Minibinder design against a DUF3168 domain-containing protein

The binder covers a mostly helical surface on a DUF3168 domain-containing protein from Eubacteriales. The patch is rich in alanine, with leucine and methionine alongside, and extends onto neighbouring loops and strands. Every complex here is a computed model, and every binding outcome is a prediction rather than a measurement.

Target sequence: MTKYGATETEAERLVDRAYENTQPYSARAKAFPSNPSIGQTCVIDVTIHVDDAATAAGIASEIMAASPYVTLAAALYAANVLLTAGSMIYGSTVELHISYTYGYTNDGVLGWTPGYVSYEIY

Starting 92-residue binder: SAKRRFKRAIRNFEKVIENPKASPRDFYEAELSAFEALVDFLKEIGSSEKYIKSVKKIIEFKKRQFKREGDNMDFPKNELEIVVKFLKQYLN

Backbone model:
């Protein structure tokens, strides 16, 4: 069951509709494998467009728009990785490869943990 | 002030992260509250509408993820710490 916070409005429903309408480029996020083994890796590939004045929040929001499976932390981490690449990212199309490993987290919870991030700039 | 509310929301989030009894919903609510407070802070300091919209999009995508996964959503401490570090950059 999902709890809605204090920001529930008709504007939120319009943002959901706009999210579907702003799906960038033809890239498709890959769903996590079902029934994974401990140590198994999965790479989630996303393609985004980085605008001329992109910020970490802007890039992270585009990554999350492109894949419902990328966590907020992974999106923010990937955004910061891109921002260190320099001015070549602005106005470009970027294909991100976000690596996840299945196993026990530091919290002792079984799940997928993001780690290595790579990218190509077009 | 919106800055004071934002600082308080971050402190609460940190407390929840360190609470051994916190549930996935507790993590979700604290994180979301901190991002909502960030929106109010960005408005107070006159940040661009485009930047505020980006933060609002993050909030809505996180809501969609929690709606899909519910109490099965993972909140590993290393990831929560990445989010806290991101939020704190706005205080400097």
């Amino acid at each position: 069951m999902t709890k809605y916070g204090a920001t529930e409005t008709e504007a939120e429903r319009l943002v959901d509709r706009a999210y579907e309408n702003t799906q960038p480029y033809s890239a498709r996020a890959k769903a996590f494998p079902s029934n994974p083994s401990i140590g198994q890796t999965c790479v989630i590939d996303v393609t985004i467009h980085v605008d001329d004045a992109a910020t970490a929040a802007g890039i992270a929001s585009e990554i999350m728009a492109a894949s419902p499976y990328v966590t907020l932390a992974a999106a923010l981490y990937a955004a910061n990785v891109l921002l260190t690449a320099g001015s070549m990212i602005y106005g470009s199309t970027v294909e991100l490869h976000i690596s996840y490993t299945y196993g026990y987290t530091n919290d002792g919870v079984l799940g997928w943990t993001p780690g290595y991030v790579s990218y190509e700039i077009y | 002030s919106a800055k004071r509310r934002f600082k308080r929301a971050i402190r609460n989030f940190e407390k929840v992260i360190e609470n051994p009894k916190a549930s996935p919903r507790d993590f979700y609510e604290a994180e979301l509250s901190a991002f909502e407070a960030l929106v109010d802070f960005l408005k107070e300091i006159g940040s661009s509408e485009k930047y505020i919209k980006s933060v609002k999009k993050i909030i809505e995508f996180k809501k969609r993820q929690f709606k899909r996964e519910g109490d099965n959503m993972d909140f590993p401490k290393n990831e929560l710490e990445i989010v806290v570090k991101f939020l704190k950059q706005y205080l400097n």

The binder meets the target mainly through helices 3 and 4. Each candidate carries replacements in the binder and is compared with the baseline, the best design so far.

The predicted verdict on Ser54→Ala with Phe61→Tyr is improved binding. In helix 3, Ala54 keeps serine's contact with target Ala57. Tyr61 still lies against target Met64 and Ala65 but trades target Tyr19 for Ser61, while binder Lys57 loses its packing on target Ser61 and its salt bridge to Glu62. Alanine plausibly suits a helix facing a nonpolar neighbour, though either replacement could be responsible. Both enter the baseline.

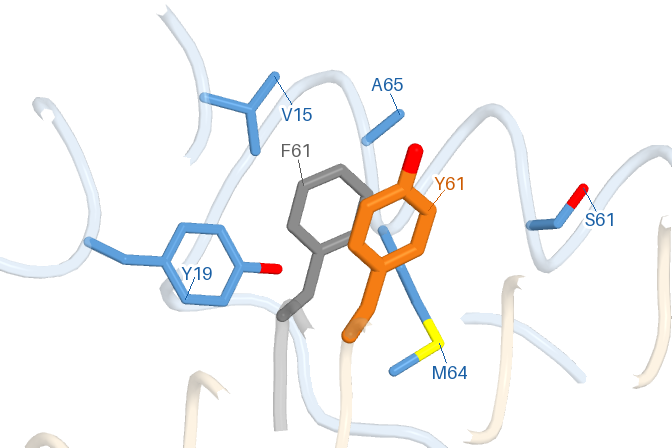
Phe61→Tyr near target Tyr19, Ser61, Met64 and Ala65, with the old side chain gray, the new one orange and target residues blue. These views use one predicted model apiece and draw its polar contacts as dashes; the text counts only contacts that most of the models share.

Val55→Tyr with Arg68→Trp is flagged for a large drop in predicted affinity. Val55 only grazes target Ala57, and Arg68 hydrogen-bonds to the backbone of target Pro68. The candidate cannot be placed reliably, so crowding by the rings and loss of that bond are only possible causes.

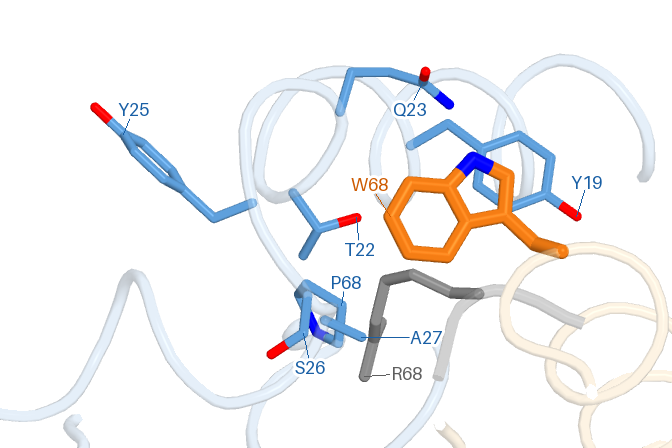
Arg68→Trp near target Tyr19, Thr22 and Pro68.

If the binder undergoes Arg64→Tyr, Lys77→Leu and Phe86→Val, its complex is expected to form far less readily. Of the original residues, only Phe86 in helix 4 has a substantial contact, with target Leu76. Valine may be too short to keep it, but no dependable model shows this.

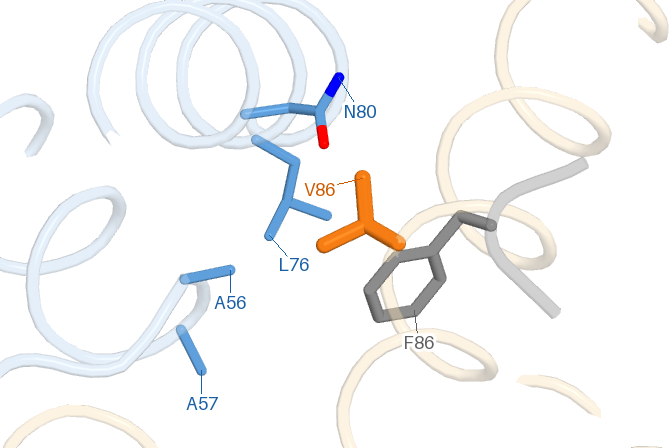
Phe86→Val near target Ala56, Ala57 and Leu76.

Scoring Glu31→Met, Ile58→Gln and Pro76→Leu suggests much poorer predicted binding, and the binder's position becomes uncertain. In the baseline, Glu31 rests on target Leu72, Pro76 brushes target Thr105 and Trp112, and Ile58 sits among target Ala57, Ser61, Met64 and Leu72. A polar amide probably fits this largely nonpolar site poorly.

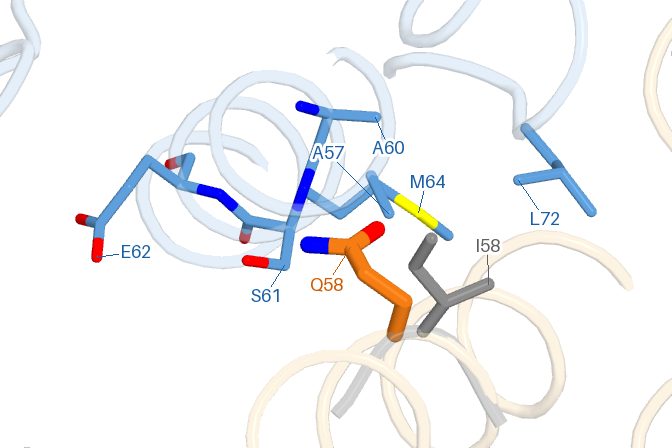
Ile58→Gln, laid onto the earlier pose, near target Ala57, Met64 and Leu72.

The computed verdict on Lys50→Arg, Phe75→Lys and Lys77→Tyr is greatly reduced binding. Arg50 preserves the salt bridge to target Asp51, while Lys75 and Tyr77 gain only glancing contact with target Val109. The binder shifts, but these contacts do not explain so large a loss.

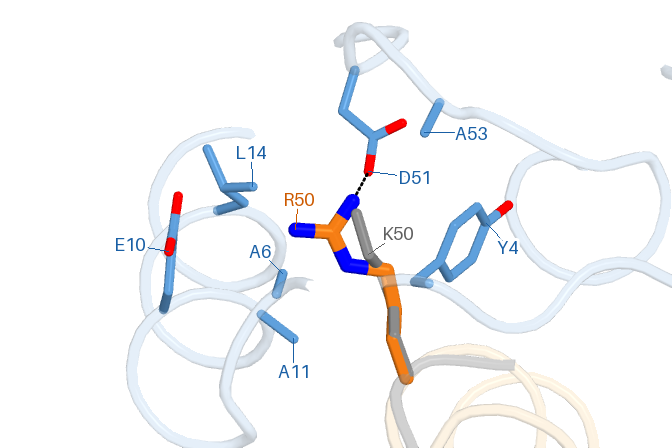
Lys50→Arg near target Asp51 and Ala53, with the old binder laid onto the new pose.

For Glu31→Asp, Lys67→Arg and Glu79→Phe, predicted affinity is sharply down, with no trustworthy placement. Glu79 in helix 4 hydrogen-bonds to target Thr71 and lies against target Ala73 and Pro114. Phenylalanine cannot make that bond, and the shorter Asp31 may also fail to reach target Leu72.

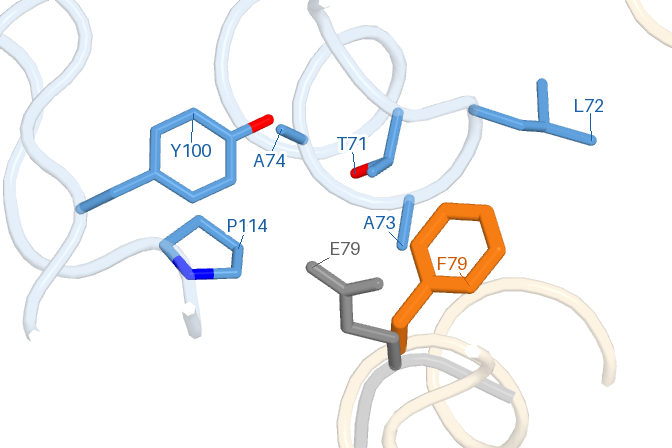
Glu79→Phe, laid onto the earlier pose, near target Thr71, Ala73 and Pro114.

With Arg64→Tyr and Arg68→Asn, the complex is expected to form less readily. Binder position 64 has no lasting contact before or after. Asn68 gives up arginine's hydrogen bond to the backbone of target Pro68, which suggests that reach matters here.

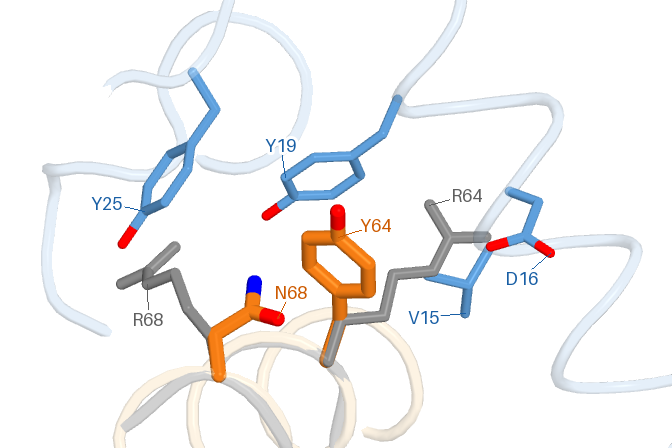
Arg68→Asn and Arg64→Tyr near target Val15, Asp16 and Tyr19, with the old binder laid onto the new pose.

Scoring Glu60→Pro, Arg64→Pro and Arg68→Gln points to far poorer modelled binding. Only Arg68 has a steady target partner beforehand, Pro68, and the candidate finds no convincing position. Proline lacks the backbone hydrogen that a helix needs, so two of them probably disrupt helix 3.

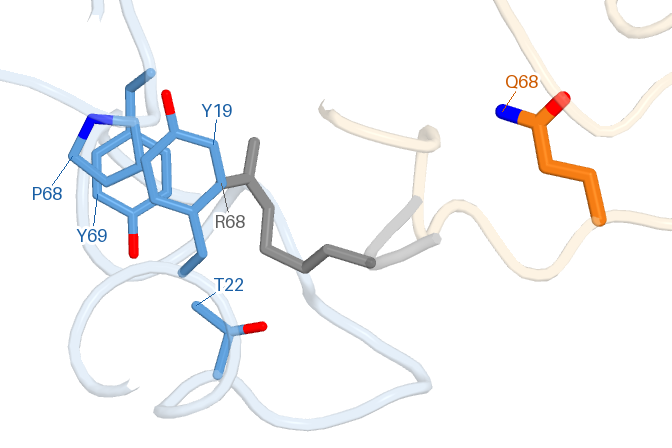
Arg68→Gln, laid onto the earlier pose, near target Tyr19 and Pro68.

The predicted verdict on Glu69→Gln with Asp74→Trp is much weaker binding. Both original residues skim target Arg28. Afterwards Gln69 grazes target Pro68, and Trp74, in a loop, settles against target Gly111 and Trp112. The binder also moves, so the added packing may come at the expense of the overall fit.

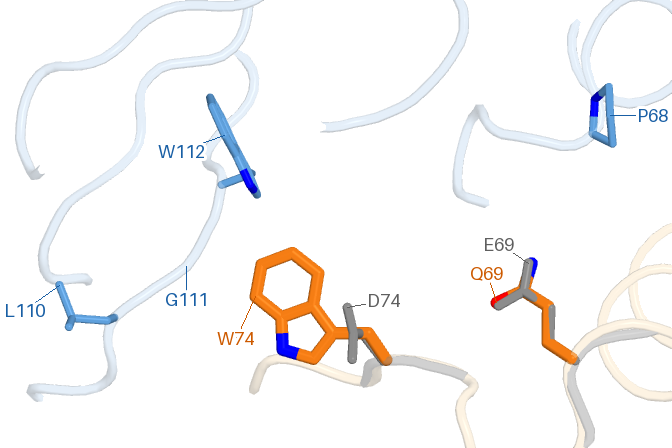
Asp74→Trp and Glu69→Gln near target Pro68, Gly111 and Trp112, with the old binder laid onto the new pose.

Lys53→Gln with Glu60→Gly is flagged for lower predicted affinity. Previously without steady contacts, position 53 now brushes target Leu14, and position 60 target Ala11, Glu12 and Val15. Binder Tyr61, Val83 and Phe86 gain packing, so the contacts do not account for the decline. Flexible glycine may destabilize helix 3.

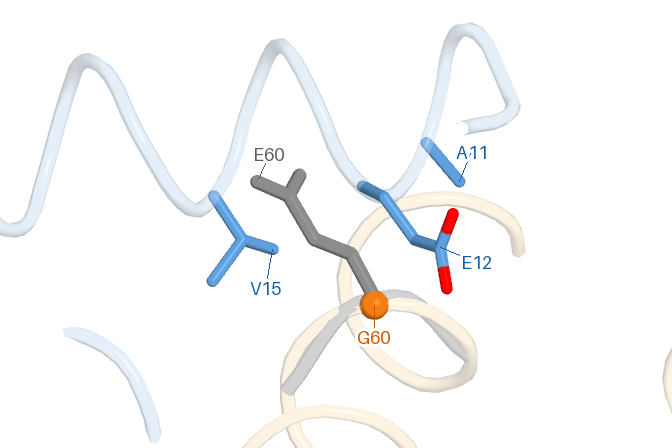
Glu60→Gly near target Ala11, Glu12 and Val15, with the old binder laid onto the new pose.

If the binder takes Tyr61→Arg, Ile82→Asp and Tyr90→His, the complex is predicted to form far less readily. Tyr61 covers target Ser61, Met64 and Ala65, and Ile82 covers target Ala73. Burying charges at these sites is probably costly, although the new arrangement is unresolved.

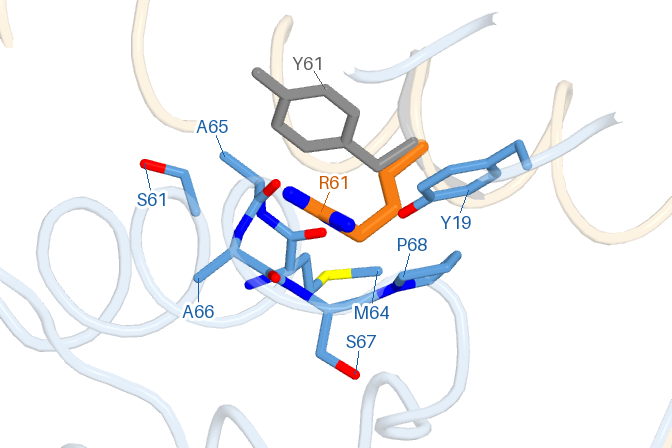
Tyr61→Arg, laid onto the earlier pose, near target Ser61, Met64 and Ala65.

Scoring Pro76→Glu, Lys77→Leu and Phe86→Ala suggests much poorer predicted binding, without a reliable complex. Pro76 and Lys77 touch the target only lightly, whereas Phe86 rests on target Leu76. As with valine, removing the ring may uncover that leucine, but neither candidate isolates the effect.

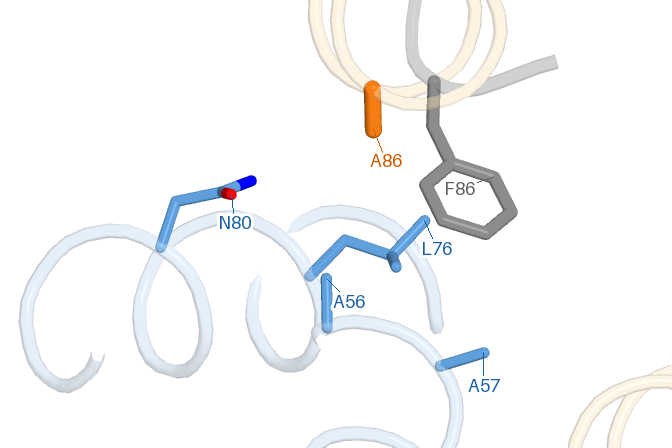
Phe86→Ala near target Ala56, Ala57 and Leu76.

The computed verdict on Ile58→Glu with Arg68→Tyr is greatly reduced binding. No clear placement emerges. In the baseline arrangement, Glu58 would put a charge beside target Met64 and Leu72, and Tyr68 would probably forfeit the bond to target Pro68.

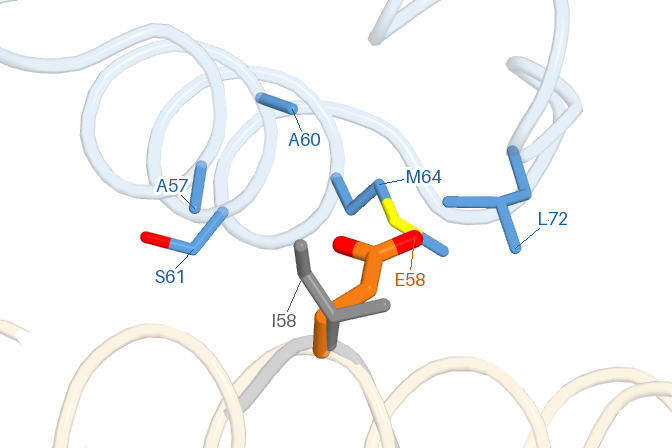
Ile58→Glu, laid onto the earlier pose, near target Ala57, Met64 and Leu72.

For Phe35→Ala, Ile58→Leu and Asp74→Glu, predicted affinity is up. Leu58 keeps target Ala57, Ser61 and Leu72 and exchanges Met64 for Ala60. Ala35 in helix 2 gives up the ring's contact with target Leu72, and position 74 moves from grazing target Arg28 to grazing Leu110, Gly111 and Trp112. Binder Glu31, Tyr51 and Glu79 lose packing on target Leu72, Ala57 and Thr71, respectively. Leucine's different branching, with less bulk at position 35, may seat helix 3 better. All three replacements join the baseline.

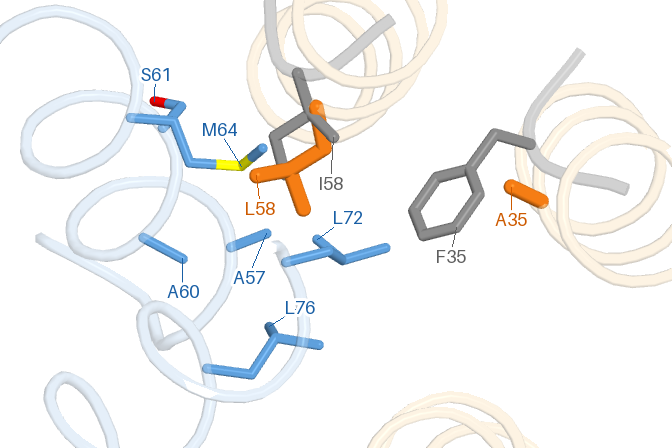
Ile58→Leu and Phe35→Ala near target Ala60, Met64 and Leu72.

With Leu58→Ile, Lys62→Gln and Asn72→Arg, the complex is expected to form less readily. Ile58 returns from target Ala60 to Met64, Gln62 leans on target Leu72, and binder Arg72 finds no steady partner. This fits a preference for leucine at position 58 without proving it.

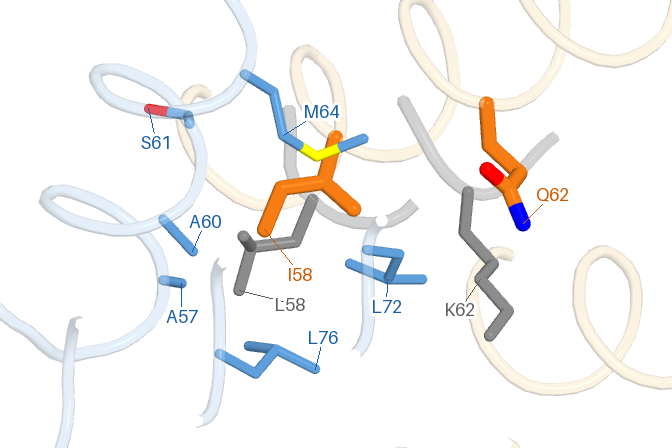
Leu58→Ile and Lys62→Gln near target Ala60, Met64 and Leu72.

Scoring Phe27→Lys, Ala35→Phe and Leu58→Ile indicates far poorer modelled binding. Phe35 regains target Leu72 and binder Tyr51 regains target Ala57, while Ile58 loses target Ala60. Binder position 27 has no steady target contact either way, so any harm from lysine may lie within the binder's own fold.

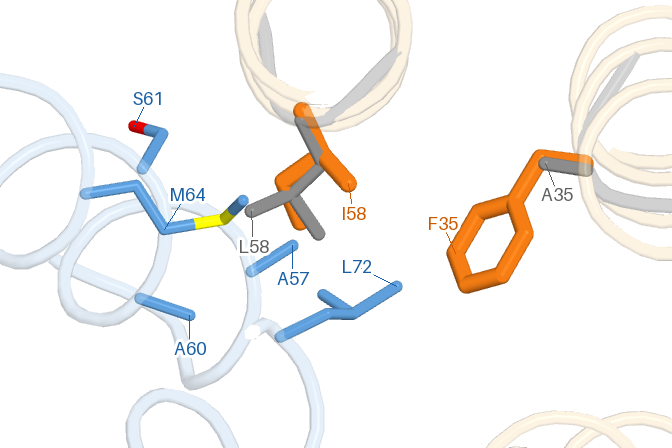
Leu58→Ile and Ala35→Phe near target Ala60 and Leu72, with the old binder laid onto the new pose.

The predicted verdict on Tyr51→Ser, Ala54→Val and Lys57→Thr is much weaker binding. Ser51 loses target Thr55, Thr57 scarcely reaches target Ser61, and Val54 stays on target Ala57. The binder shifts, and its Glu79 leaves target Pro114. Both lost packing and residues less suited to a helix may contribute.

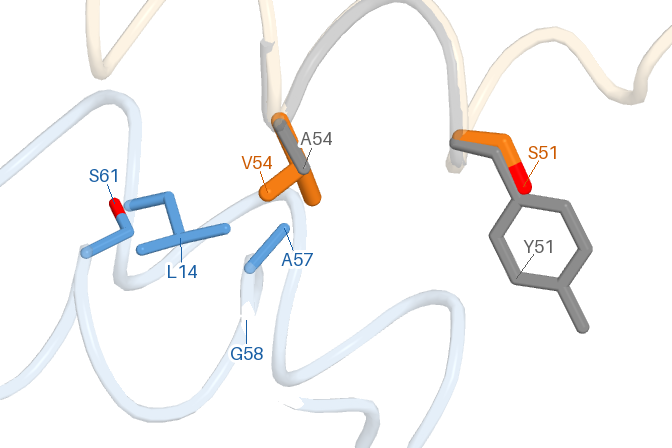
Ala54→Val and Tyr51→Ser near target Ala57, Gly58 and Ser61, with the old binder laid onto the new pose.

Leu58→Ile with Asn78→Glu is flagged for a large fall in predicted affinity. Ile58 again trades target Ala60 for Met64, and binder Arg68 gains packing on target Pro68. Where Asn78 only skims target Thr113, Glu78 hydrogen-bonds to the backbone of target Asn106 but sits close to target Asp107. Repulsion between the two acids may outweigh the new bond.

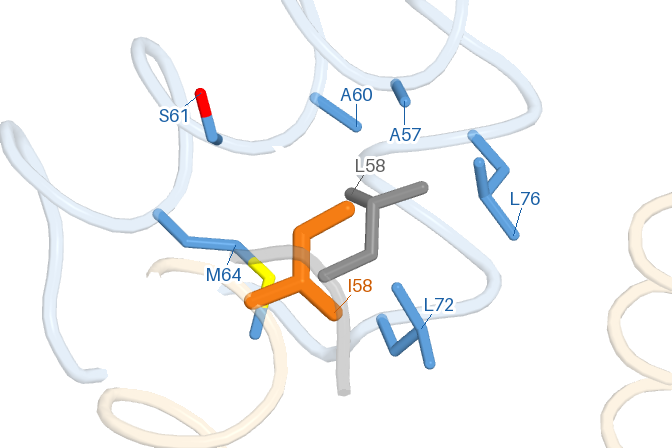
Leu58→Ile near target Ala60, Met64 and Leu72.

The best design overall carries Phe35→Ala, Ser54→Ala, Ile58→Leu, Phe61→Tyr and Asp74→Glu. It is predicted to bind better than the starting binder, and its interface is modelled with confidence.

Final sequence: SAKRRFKRAIRNFEKVIENPKASPRDFYEAELSAAEALVDFLKEIGSSEKYIKAVKKLIEYKKRQFKREGDNMEFPKNELEIVVKFLKQYLN

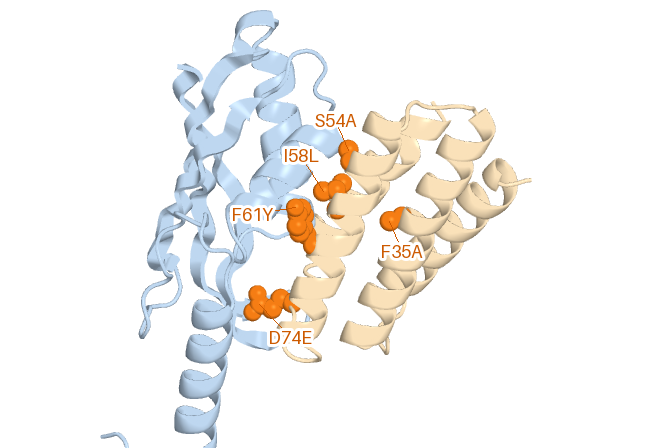
The whole final complex, with the target pale blue, the binder pale orange and side chains that differ from the start as orange spheres.

Because replacements always come in groups, preferences at single positions are inferences. The predictions favor a nonpolar face on binder helix 3: small Ala54 against target Ala57, Leu58 among target Ala57, Ala60, Ser61 and Leu72, and aromatic Tyr61 over target Met64 and Ala65. On helix 4 they favor hydrophobic Ile82 and Val83 over target Ala73, and the large ring of Phe86 against target Ala57 and Leu76. Binder position 35 can be small.

Around this core, the favored design keeps its polar anchors. Binder Lys50 pairs with target Asp51, Gln65 bonds to the backbone of target Pro68 and Val70, and Glu79 bonds to target Thr71. It also keeps Tyr51 on target Thr55 and the long Arg68, which ends up against target Tyr19. The predictions disfavor polar or charged residues at binder positions 58 and 82, a charge at 61, a small side chain at 86, proline or glycine in helix 3, and an acid near target Asp107. Extra contacts alone are no assurance of better predicted binding.